# Substitutions in a minibinder against an archaeal ACT domain-containing protein

The target, an ACT domain-containing protein from Candidatus Micrarchaeota: MKEITIFAKDRVGLLADITEMMGRNGINIEFLSGEAVAGIAVLHMTFSNELAAVSLLEREGFTVISSEIMVLRIPNKPGEVGRISRTLSKEGINIQNIYFMGEKAKHGFFAVKVDRHDDAKEILKKYISKRNIAGVG

The starting binder, 81 residues long: EPMSLAEIIEQLFEAILELREKGKNNPEVIKLIKILKMILKKLGKEELVDEILKEKDPEEAAKKFRKFMEENGDTEFRIIR

Predicted structure:
Amino acid sequence: MKEITIFAKDRVGLLADITEMMGRNGINIEFLSGEAVAGIAVLHMTFSNELAAVSLLEREGFTVISSEIMVLRIPNKPGEVGRISRTLSKEGINIQNIYFMGEKAKHGFFAVKVDRHDDAKEILKKYISKRNIAGVG
Amino acid sequence: EPMSLAEIIEQLFEAILELREKGKNNPEVIKLIKILKMILKKLGKEELVDEILKEKDPEEAAKKFRKFMEENGDTEFRIIR
């Protein structure tokens, strides 16, 4: 799974313009977070059709980065996310972004971006969710 | 408004250097560095951030950054994938 990061000059209406553009092209935005630093908007998104989204963004002149992201299936018990965070920190792995995708069968599904993706994926192997998580939440 | 990768990198570095010159260690500097590292990792240049940030003289740090931009200015900065 990939997280797409979009860079642009920060301005009122930027997010609305990008989301409307995606909608006109039939592309669902599944998860979204944003921040602004030094006058730059930094928008993190996942898409139903990643390839189409990136092509469209490039065609419109946006600078984008793709990053590996893993989907974790975590029991809905107090402290479970904290336990996983502690496990990664003990290995020197930083969580860069985390999204709650939804809940199913007493488990929460989380999209997680880390600085050492393959190492974290091996460590958290028992929590890794399969592809095609359509219908989560 | 879309920004080129070179514009993004330049603006992030300038903001980092300005805030560090004021002698403040604040959450915005940490965020700026994090974003810059994410970008430069895709270019295979993540270590450059640490090298420049070790430089306490803001003019020497700016010289290192300009040298980086000159050496990579002929590269199309397209970070996709």

The site lay largely on the target's strands, where F7, V37, I40 and I65 offered hydrophobic surface near the polar E35, T63 and S66. The binder met it with its N-terminal loop and first two helices. All structures and binding outcomes here came from prediction, not measurement. Each trial was compared with the parent, the best design up to that point.

## Trial 1: L5A/I8E

L5A/I8E was predicted to be very harmful. In the parent's first helix, L5 had rested against target T63, and I8 against target F7 and T63. The variant could not be placed reliably, so its contacts were unknown. Shrinking one hydrophobic side chain and charging its neighbour plausibly undermined this patch.

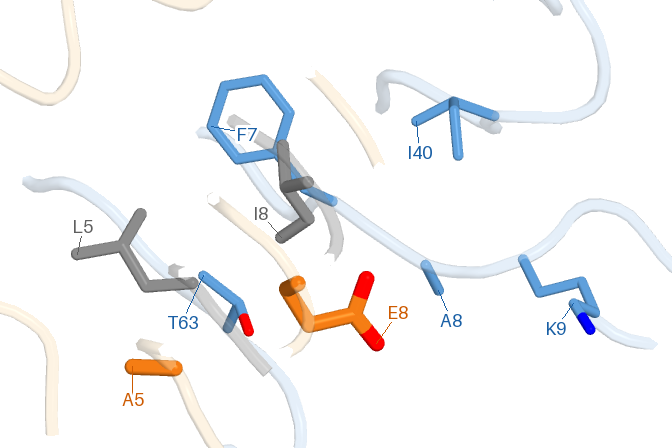
L5A/I8E near target F7 and T63, with old side chains gray, new ones orange and target residues blue. In every panel, a dashed line is a polar contact in that particular model; the discussion ignores those that don't recur across predictions.

## Trial 2: L5M/K42H

This pair was predicted to be harmless but no help, and the parent stayed. Methionine kept leucine's contact with target T63. In the second helix, histidine still lay against target I65 but lacked lysine's hydrogen bond to the target's S66 backbone. Either both changes mattered little or they offset each other.

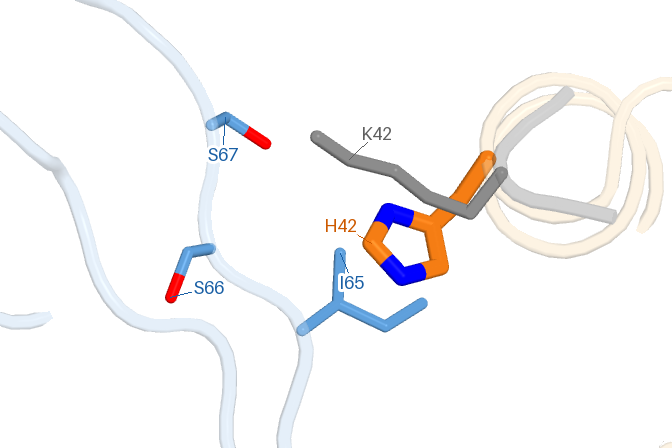
K42H beside target I65 and S66.

## Trial 3: L32I/M38F

L32I/M38F was predicted to be helpful and became the parent. Isoleucine preserved leucine's contact with target V37. M38 had touched only target F7, whereas phenylalanine also reached T5 and I65, suggesting that a broad ring suited this surface. Elsewhere, binder E28 gained a hydrogen bond to the target's A38 backbone, and binder K34 a salt bridge with target E35. Neither substitution was tested alone.

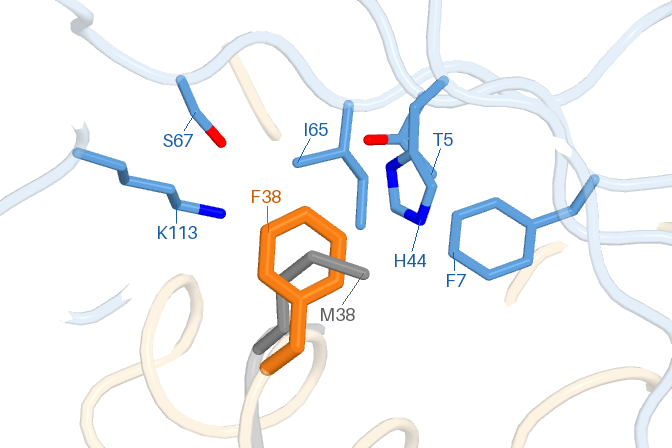
M38F among target T5, F7 and I65.

## Trial 4: L5M/K34R

The prediction for L5M/K34R was helpful, so both joined L32I/M38F in the parent. M5 now reached target I65 as well as T63, while arginine maintained the salt bridge with target E35. Methionine's flexible reach or arginine's broader charged group could have accounted for the gain.

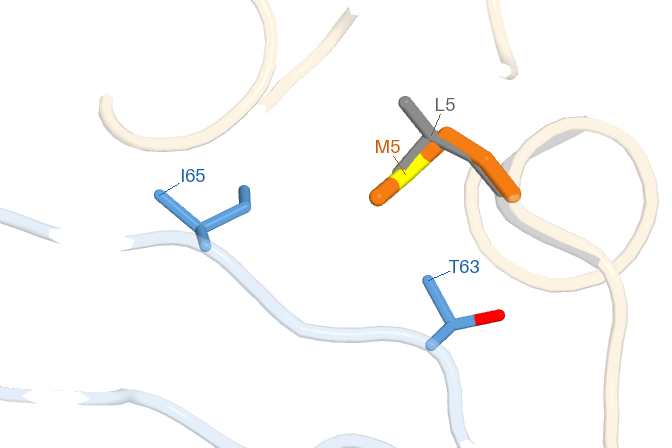
L5M next to target T63 and I65.

## Trial 5: K42H/M69I

Together, K42H and M69I were predicted to be harmful. Histidine again kept target I65 and lost the bond to S66, although binder K31 gained a hydrogen bond to the target's A36 backbone and binder F38 reached target K113. Position 69, in the fourth helix, had no stable target contact either way. Since K42H had been tolerated in trial 2, the lost bond was an incomplete explanation.

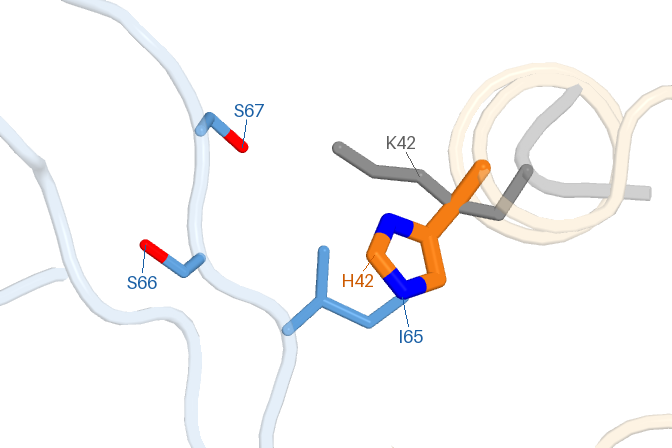
K42H with target I65, S66 and S67.

## Trial 6: E28L/I35V

E28L/I35V was predicted to be harmful. Leucine's side chain could not make glutamate's hydrogen bond to the target's A38 backbone. Binder I35 had only grazed target F7, E35, V37 and V42, while valine settled against V37. That closer packing apparently failed to compensate for the missing polar contact.

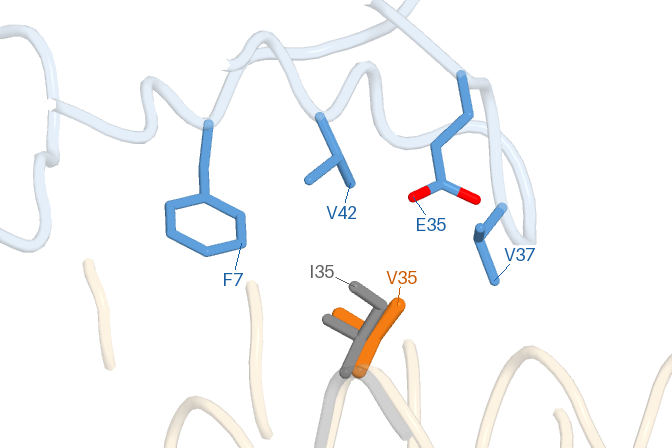
I35V facing target F7, V37 and V42.

## Trial 7: E1L/K42M

These substitutions were predicted to be harmful. At the binder's N-terminus, both side chains merely brushed target K9 and R11, though leucine removed a charge complementary to them. M42 retained contact with target I65 but lacked an amino group to bond with S66. Either loss may have outweighed new packing by binder M5 on target F7 and binder I35 on target V42.

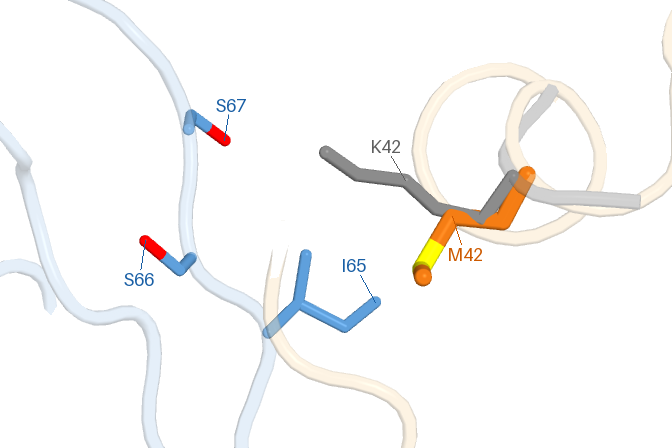
K42M alongside target I65 and S66.

## Trial 8: E28W/I39G

E28W/I39G was predicted to be strongly harmful. Tryptophan traded the bond to target A38 for packing against V37. Binder I39 had covered target F7 and I65, but glycine scarcely reached I65. Removing a central hydrophobic side chain, and putting a poor helix former in its place, probably cost a great deal.

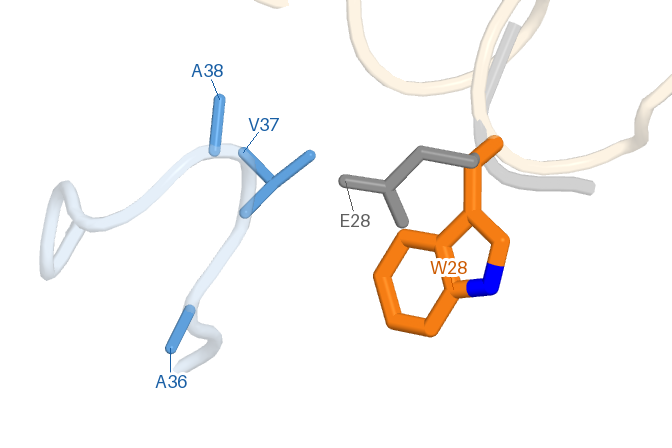
E28W near target V37 and A38.

## Trial 9: I39F/K41F

The prediction for I39F/K41F was very harmful. F39 kept target F7 and I65 and added T63, but binder F38 lost target T5 and F7, and binder M5 lost I65. The larger ring seemed to crowd its neighbours. Position 41 also gave up a faint contact with target D115.

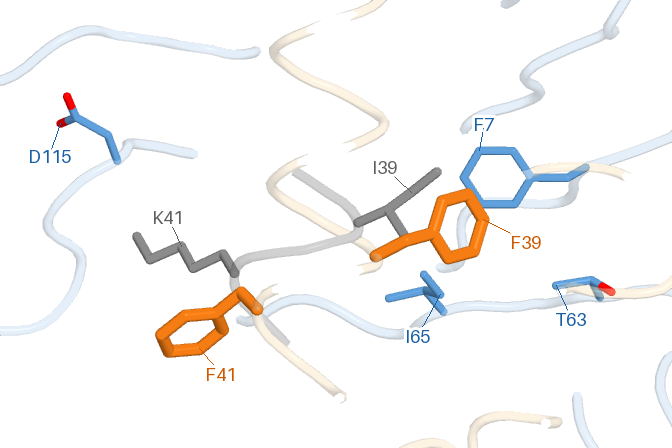
I39F/K41F with target F7, T63, I65 and D115.

## Trial 10: R34F/R81Y

Replacing both arginines, in R34F/R81Y, was predicted to be harmful. F34 made no lasting contact where arginine had paired with target E35. At the binder's C-terminus, Y81 leaned on target S66 instead of forming a salt bridge with E58. Neutral rings appeared to be poor replacements for these charge pairs, despite added packing elsewhere.

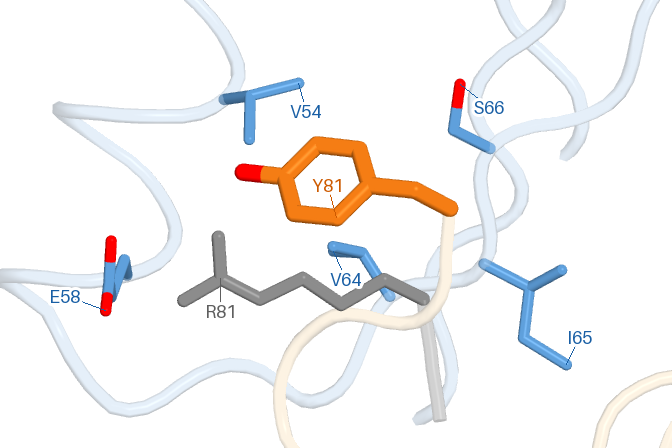
R81Y near target E58 and S66.

## Trial 11: M5L/E28D

Though chemically conservative, M5L/E28D was predicted to be harmful. Leucine lost target I65, while keeping T63 and gaining a backbone hydrogen bond to it. Aspartate preserved the charge at position 28 but no longer bonded to target A38. Reach may have mattered at both positions.

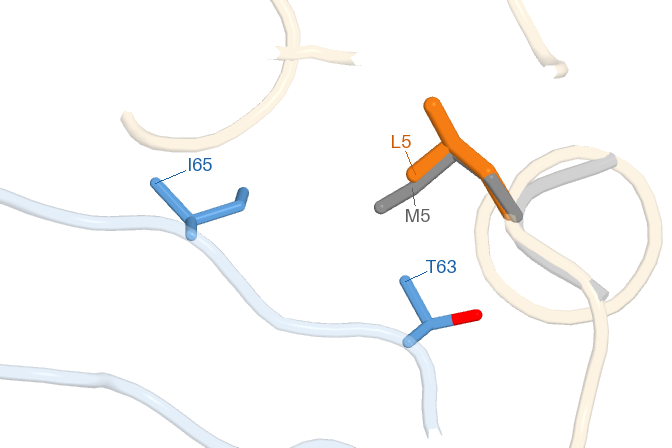
M5L beside target T63 and I65.

## Trial 12: R34Q/K42E

R34Q/K42E was predicted to be harmful. Glutamine lost the salt bridge with target E35, and E42 stayed against target I65 without bonding to S66. Binder E28 and I32 also let go of target A38 and V37, respectively. The shift toward negative charge probably sat poorly near the target's acidic residues.

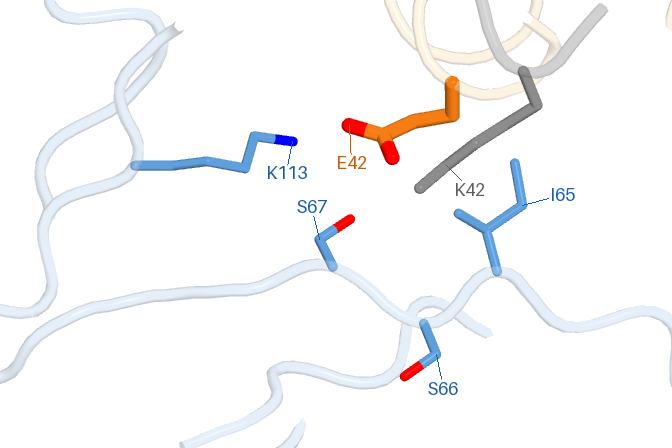
K42E near target I65, S66 and K113.

## Trial 13: K31F/I39T

This combination was predicted to be severely harmful. Binder K31 had lain against target V37, which phenylalanine only skimmed, and the neighbouring E28 and I32 lost their target contacts. T39 still met target F7 and I65, but its smaller, polar side chain likely suited them less well than isoleucine.

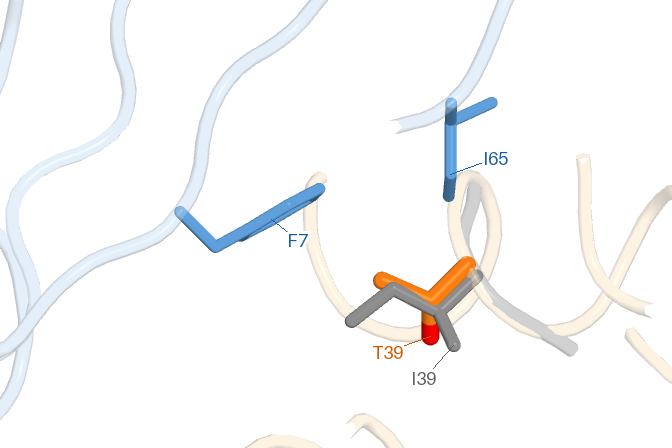
I39T against target F7 and I65.

## Trial 14: M3L/E28M

For M3L/E28M, the predicted effect was harmful. In the N-terminal loop, leucine kept methionine's contacts with target A8 and K9 and its backbone bond to T63, but lost I40. M28 exchanged the bond to target A38 for a glancing touch on V37. Either loss could have contributed.

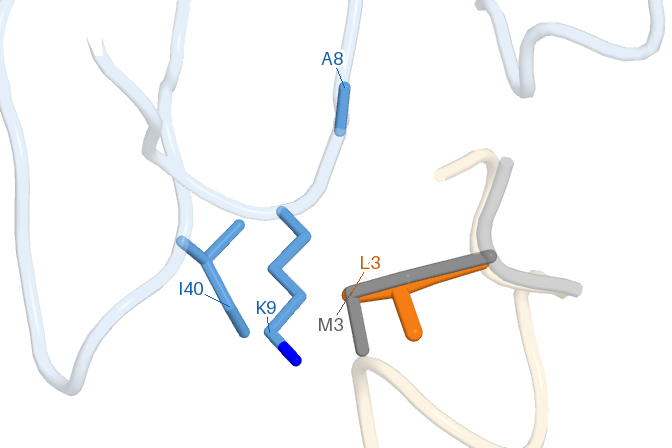
M3L among target A8, K9 and I40.

## Trial 15: K31F/I32Y

K31F/I32Y was predicted to be very harmful. F31 lost its hold on target V37, while Y32 kept V37 and added A38. Binder E28 lost its hydrogen bond, as in the earlier K31F variant. Adjacent aromatic rings may have been too bulky for this edge of the site.

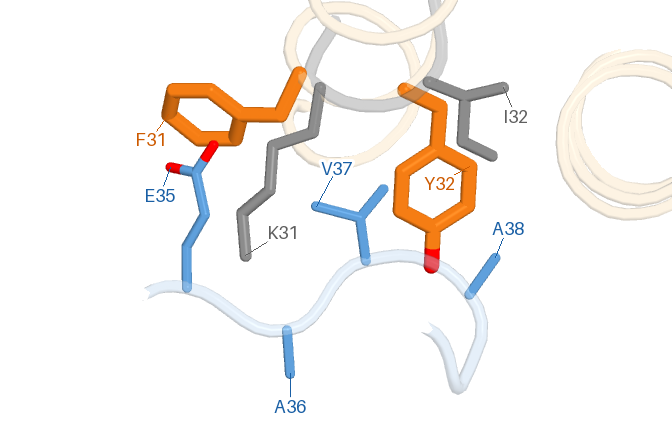
K31F/I32Y around target V37 and A38.

## Trial 16: E28I/I35L

A harmful effect was predicted for E28I/I35L. L35 packed more firmly than isoleucine against target F7, V37 and V42. However, I28 lost the bond to target A38, and binder R34 lost its salt bridge with target E35. The polar losses apparently outweighed the extra packing.

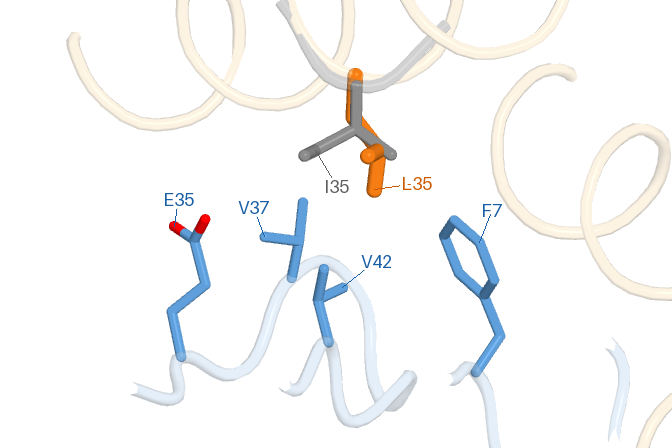
I35L among target F7, V37 and V42.

## The final design

The best design came from trial 4 and carried L5M/L32I/K34R/M38F. It had a confidently modelled interface and was predicted to bind better than the start.

Its sequence: EPMSMAEIIEQLFEAILELREKGKNNPEVIKIIRILKFILKKLGKEELVDEILKEKDPEEAAKKFRKFMEENGDTEFRIIR

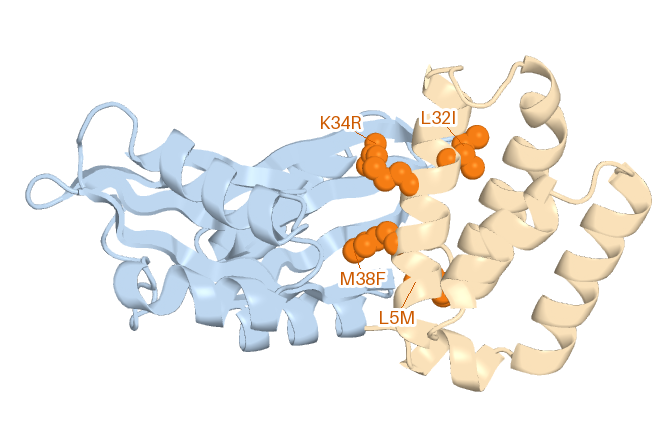
The final complex, with the target pale blue, the binder pale orange and the substituted side chains as orange spheres.

## What this target wants from a binder

Because substitutions came in pairs, preferences at single positions remained inferences. The predictions favored a fitted hydrophobic centre over target F7, T63 and I65, supplied by a flexible methionine at binder position 5, isoleucines at 8 and 39, and phenylalanine at 38. Beside it, binder M3 and L12 covered target I40, while the stem of binder K31 and an aliphatic residue at 32 covered target V37.

Around that centre, the predictions favored long polar side chains: binder E28 bonding to the target's A38 backbone, R34 and R81 pairing with target E35 and E58, and, less certainly, K42 bonding to the target's S66 backbone.

They disfavored shrinking or adding polarity to binder positions 5, 8 and 39, placing aromatic rings at 31, 32 or 39, and trading the peripheral polar contacts for hydrophobic packing.